A tyrosine flanked by leucine, isoleucine and phenylalanine side chains along one helix marked the site on the target, a recombinase family protein from Pseudomonas. The binder was a 63-residue miniprotein of three helices. All structures and binding outcomes described here were predicted by computation, with no affinity measurements behind them.

Target sequence: MEVVAYYRVSTKGQGESGLGLEAQREYIKFAAEQHGWVVVAEFEDVGVSGGIHPLERPAGAKAFADGHPVVVAKLDRLSRDVEHIAGLMKRHEFRVATMPTADAFQLHIYAVLAEQERRFISERTKAAL

Starting binder sequence: SGRRLAALVRRIYSASPEFRELTRAFFRYLRKHLETGSREALREAQELFQQLVEIVRRARAAQ

Each trial altered the working design, meaning the best binder up to that point, and was compared with it. Changes always refer to binder residues.

Trial 1 combined L5I and Y13D in helix 1 with V56T in helix 3. L5 had rested on target F105, H108 and I109, Y13 on target Q116, and V56 on target I109. Relative to the working design, the variant was predicted to bind worse and was dropped. I5 lost target I109, while D13 and T56 kept their partners. Binder R31 gained a salt bridge to target E117, but binder R24 came near the like-charged target R124. Poorer nonpolar coverage may have contributed, although no change was tested alone.

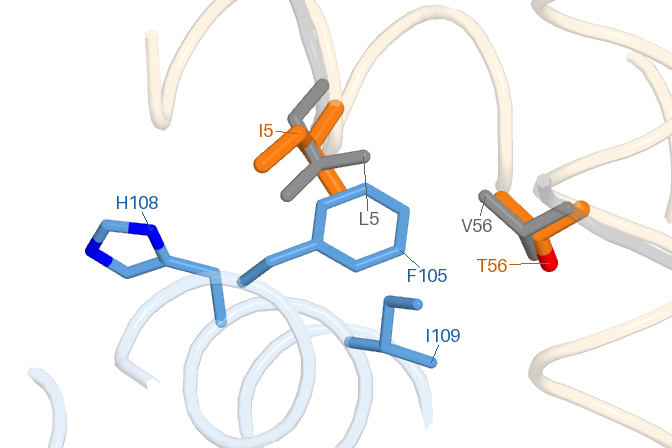
L5I and V56T near target F105, H108 and I109, with old side chains gray, new ones orange and target residues blue. Throughout, dashed lines are the polar contacts of just the one model drawn; the description keeps to bonds found in a majority of the models.

Trial 2 made F49Y, V53L and R60A in helix 3. F49 had contacted target Q106 and Y110, V53 target Q106 and I109, and R60 target F105. The set counted as a heavy loss for predicted binding and was discarded. The binder could no longer be placed reliably, so the cause remained uncertain; added bulk at positions 49 and 53 may have crowded the interface.

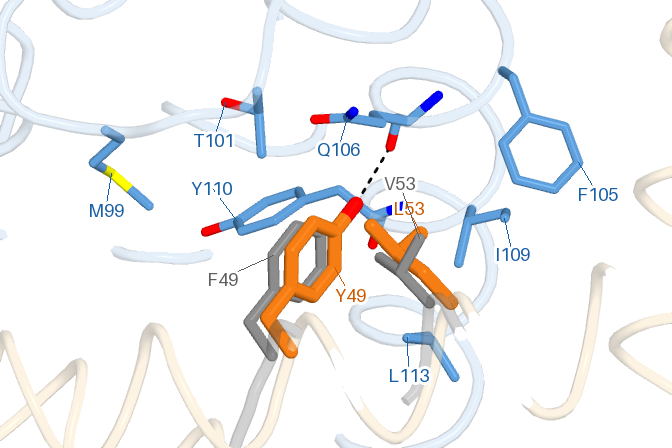
F49Y and V53L near target Q106, I109, Y110 and L113.

Trial 3 introduced R24H, L30Y and L34V in helix 2. R24 had formed a salt bridge with target E117 and lain against F120, L30 had touched target L75 and Y110, and L34 target D76 and R80. With these changes applied, predicted binding was enhanced, and all three entered the working design. H24 hydrogen-bonded to target E117 and retained F120, Y30 met target K74 and hydrogen-bonded to T98, and V34 grazed target Y27 and K74. Binder R31 now paired with target E117, and the backbone of binder G2 bonded to target H108. The new polar contacts plausibly helped, but the credit could not be divided.

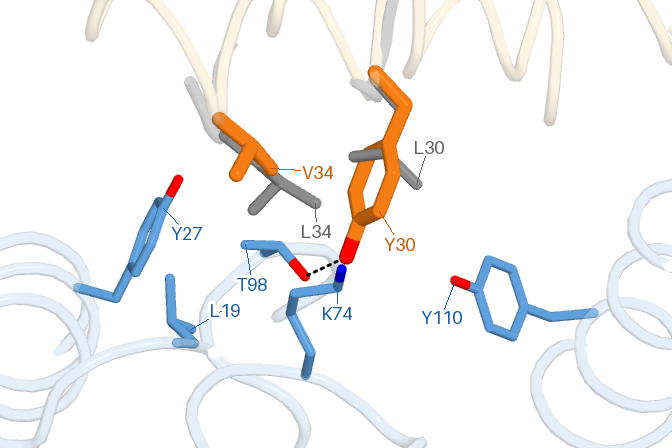
L30Y and L34V near target Y27, K74, T98 and Y110, with the old binder laid onto the new pose.

Trial 4 placed L5K at the leucine covering target F105, H108 and I109. The result was likely a poorer binder and was set aside. K5 only brushed target F105 and H108 and lost I109, suggesting that a charged side chain suited this largely nonpolar patch badly.

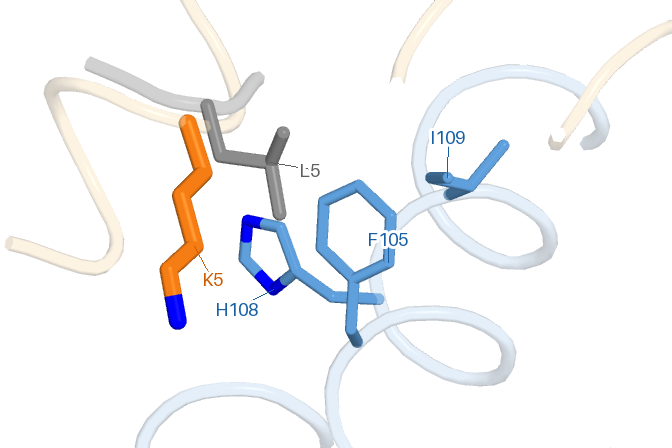
L5K beside target F105, H108 and I109.

Trial 5 tested Q46M in helix 3, where glutamine had made marginal contact with target T98. The modelled interaction was reinforced, and the change was carried forward. M46 settled against target M99, and binder F49 gained contact with target L113 as binder V9 lost it. A flexible, nonpolar side chain probably matched the target methionine better than an amide had.

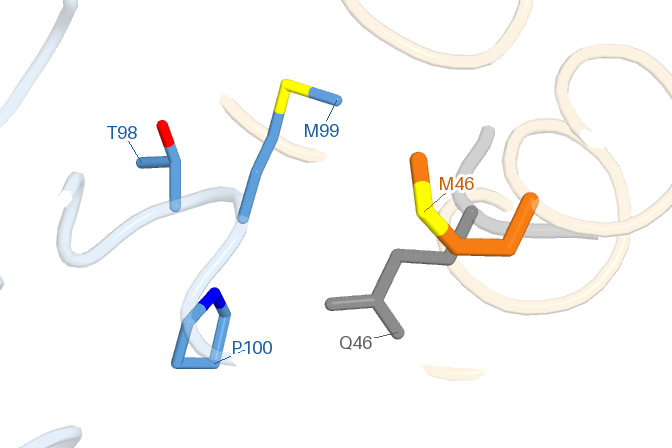
Q46M beside target T98, M99 and P100.

Trial 6 made F27Y in helix 2, whose ring had lain among target Y110, L113, A114 and E117. Relative to the working design, the variant was expected to bind worse, and phenylalanine was retained. The tyrosine kept those neighbors and added a hydrogen bond to the backbone of target A114. That bond may not have repaid the cost of removing the hydroxyl from water.

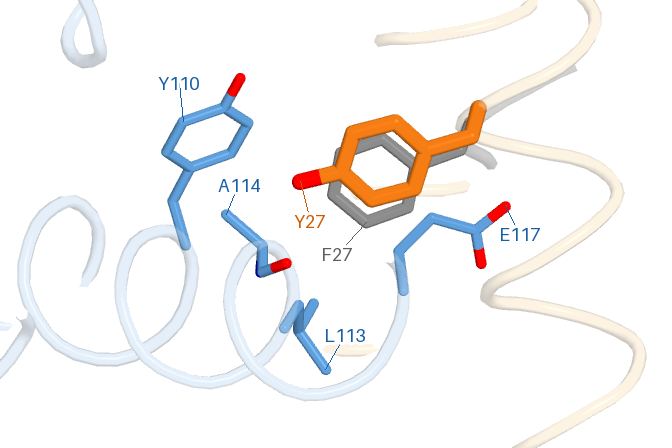
F27Y among target Y110, L113, A114 and E117.

Trial 7 applied R31Y to the helix 2 arginine paired with target E117. The change was judged neutral for predicted binding and was not adopted. Y31 found no lasting partner. The salt bridge thus seemed dispensable, perhaps because binder H24 also engaged that glutamate.

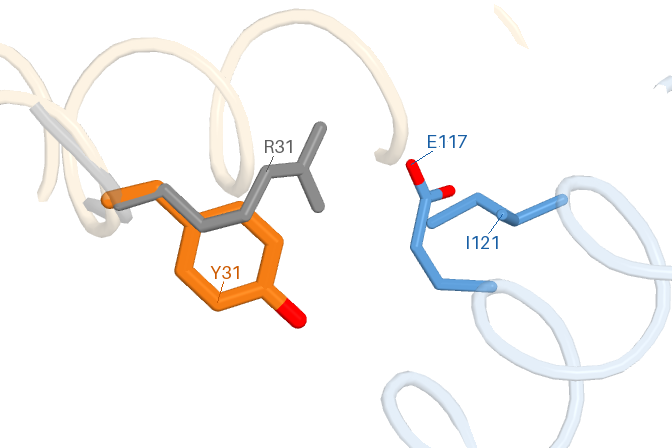
R31Y near target E117 and I121.

Trial 8 introduced L42F in helix 3, where leucine had only skimmed target T98. With it applied, predicted binding was reduced, and the change was dropped. F42 touched the same threonine just as lightly, so the contacts did not explain the decline.

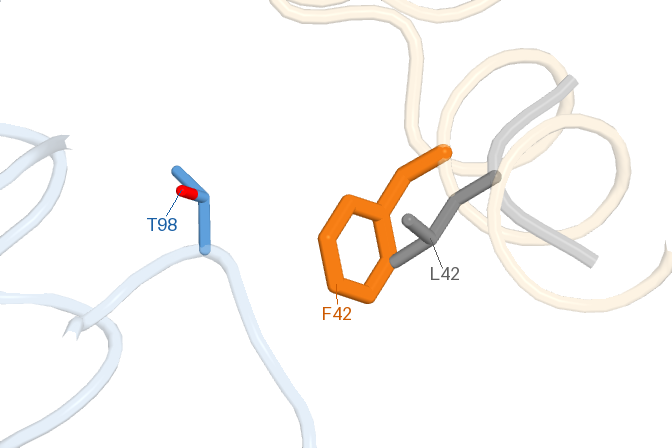
L42F beside target T98.

Trial 9 grouped G2A, A7D and Y13F in helix 1. The G2 backbone had bonded to target H108, A7 had no regular partner, and Y13 had leaned on target Q116. This was likely a poorer binder than the working design and was not kept. A2 lost the backbone bond, D7 stayed unengaged, and F13 added target F120. Binder Q50 also lost its hydrogen bond to target Q106, and binder R10 approached the like-charged target R119. These polar penalties may have outweighed the new aromatic contact.

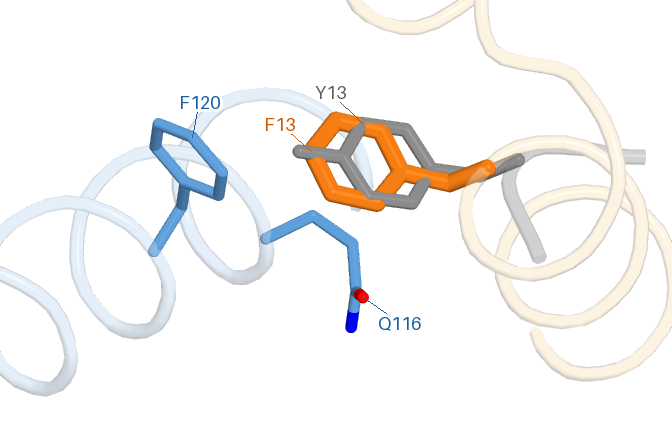
Y13F beside target Q116 and F120.

Trial 10 made L42H, again replacing the leucine at the fringe of target T98. The modelled interaction was greatly reinforced, and the histidine joined the working design. H42 hydrogen-bonded to the backbone of target T98, and a backbone-mediated bond appeared between binder H33 and target Y27. The target loop apparently rewarded a polar partner, which neither leucine nor phenylalanine could supply.

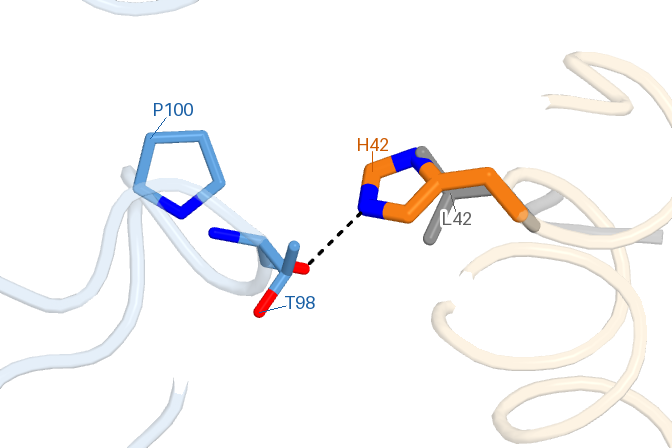
L42H beside target T98 and P100.

Trial 11 combined V9L, F27H and F49Y, one in each helix. V9 had contacted target V112 and L113, F27 target Y110, L113, A114 and E117, and F49 target M99, Q106, Y110 and L113. Relative to the working design, the variant was predicted to bind far worse and was discarded. No dependable binding geometry emerged. Making both central rings more polar was a plausible cause. F49Y had also been present in trial 2, but was never isolated.

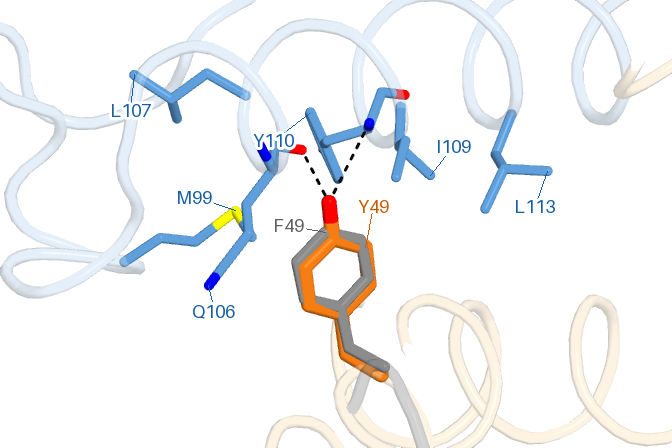
F49Y among target M99, Q106, Y110 and L113.

Trial 12 tested L5F at the contact with target F105, H108 and I109. It was rated neutral for predicted binding, and leucine stayed. F5 preserved those contacts, although binder G2 lost its bond to target H108 and binder F49 lost target L113. Together with L5K, this suggested that the position needed nonpolar coverage but gained nothing from a ring.

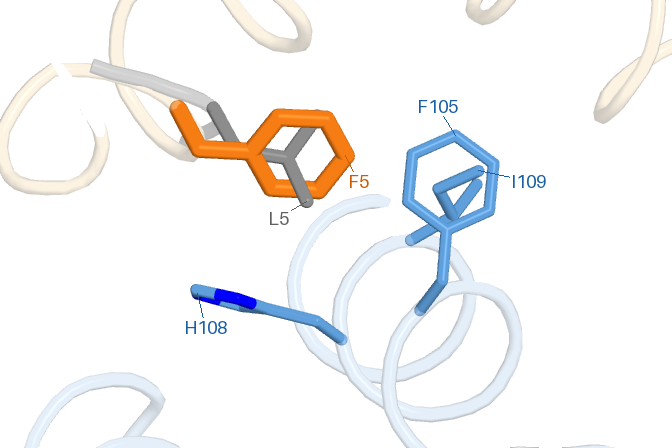
L5F beside target F105, H108 and I109.

Trial 13 made R39L in helix 3, where arginine had rested against target F30. With the change applied, predicted binding was maintained, and the working design was left as it was. L39 touched the same ring, so the contact probably depended on the side chain's hydrocarbon portion rather than its charge.

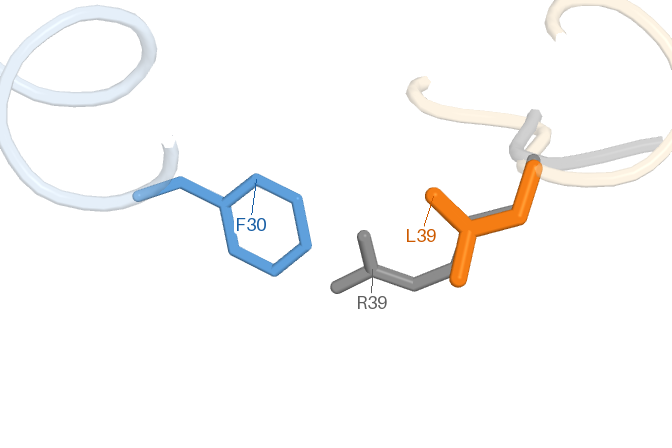
R39L beside target F30.

Trial 14 introduced F49V at the ring spanning target M99, Q106, Y110 and L113. The product was likely a much poorer binder and was rejected. V49 made no persistent contact, and binder Q50 lost its bond to target Q106. Valine was presumably too short to fill the space, despite being nonpolar.

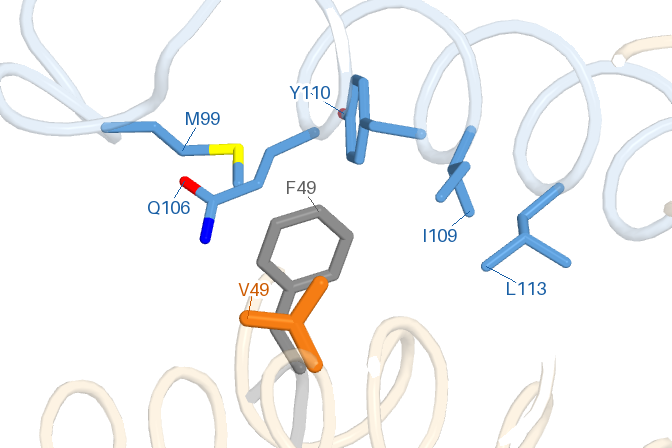
F49V near target M99, Q106, Y110 and L113.

Trial 15 joined G2T, Y13T and V53M. G2 had bonded through its backbone to target H108, Y13 had touched target Q116, and V53 target Q106 and I109. The modelled interaction was severely undermined, and none was kept. T2 touched target H108 without the bond, T13 hydrogen-bonded to target Q116, and M53 retained its neighbors. Elsewhere, binder R31, M46 and F49 lost target E117, M99 and L113, respectively, hinting at a shifted fit that could not be traced to one change.

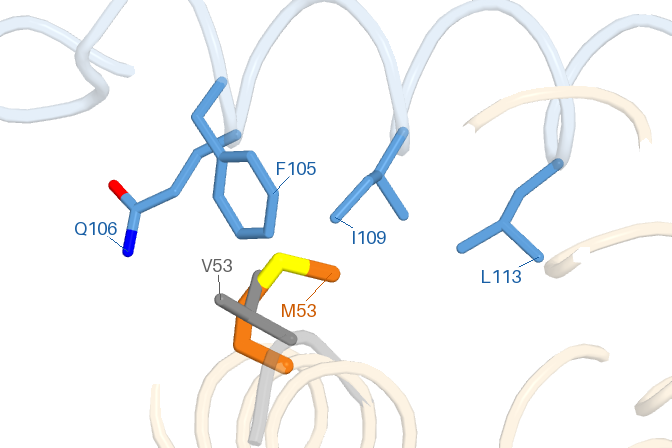
V53M near target F105, Q106, I109 and L113.

Trial 16 made H24F, H33I and H42N. H24 had bonded to target E117 and touched F120, H33 had bonded to target Y27 and touched T98, and H42 had bonded to the target T98 backbone. Relative to the working design, the variant was expected to bind far worse and was dropped. F24 kept only target F120, I33 kept only the backbone bond to target Y27, and N42 disengaged. Binder Q50 also released target Q106. The lost hydrogen bonds probably mattered, though their separate costs were unknown.

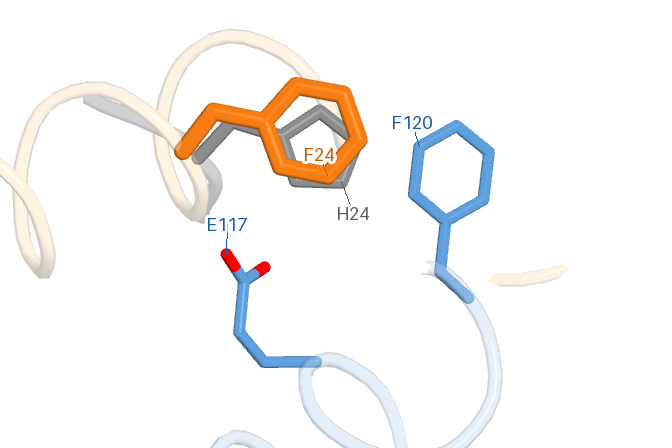
H24F beside target E117 and F120.

Trial 17 applied F49Q to the phenylalanine contacting target M99, Q106, Y110 and L113. It counted as a loss for predicted binding and was not adopted. Q49 lost target L113 and only grazed the others. Glutamine reached farther than valine, which may explain its milder penalty, but evidently could not replace the ring's broad nonpolar surface.

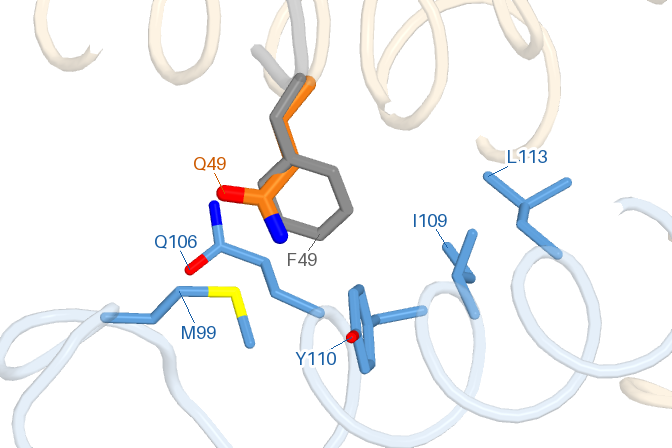
F49Q near target M99, Q106, Y110 and L113.

Trial 18 tested V56W at a contact with target I109. With it applied, predicted binding was maintained, and valine was retained. W56 also reached target F105, but binder R60 lost that residue, and the bonds from binder G2 and Q50 disappeared. Gains and losses appeared to cancel.

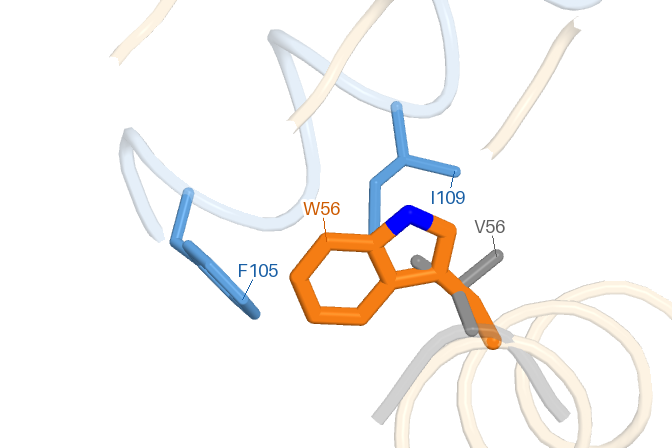
V56W beside target F105 and I109.

The best design was therefore that of trial 10, carrying R24H, L30Y, L34V, L42H and Q46M. Its interface was modelled with confidence, and it was predicted to bind far better than the start.

Final binder sequence: SGRRLAALVRRIYSASPEFRELTHAFFRYYRKHVETGSREAHREAMELFQQLVEIVRRARAAQ

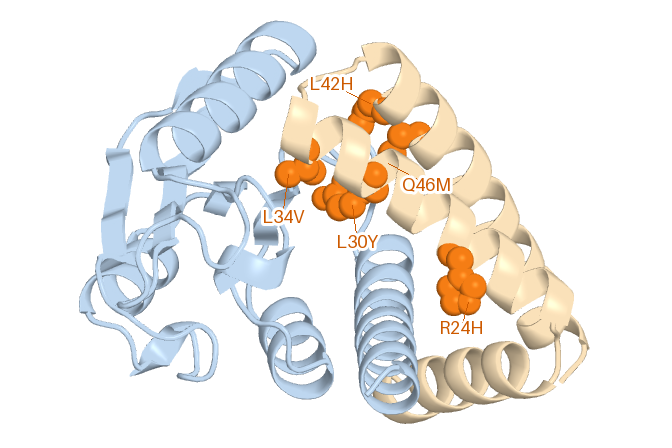
The final complex, with the target pale blue, the binder pale orange and side chains differing from the start as orange spheres.

Overall, the predictions favored a nonpolar center with hydrogen bonds at its margins. Binder F27 and F49 carried the center around target Y110 and L113, and phenylalanine outperformed every replacement tried at either position. Position 5 called for leucine or phenylalanine over target F105, H108 and I109. Along the neighboring target loop, methionine at binder position 46 was favored against M99, and histidine at position 42 against the T98 backbone. Binder H24, Y30 and V34 were favored as a group, the first two bonding to target E117 and T98. The charges at binder positions 31 and 39 appeared optional, and extra bulk at 56 brought no advantage. The predictions argued against lysine at binder position 5, a hydroxyl on the ring at 27, phenylalanine at 42, and small or polar side chains at 49.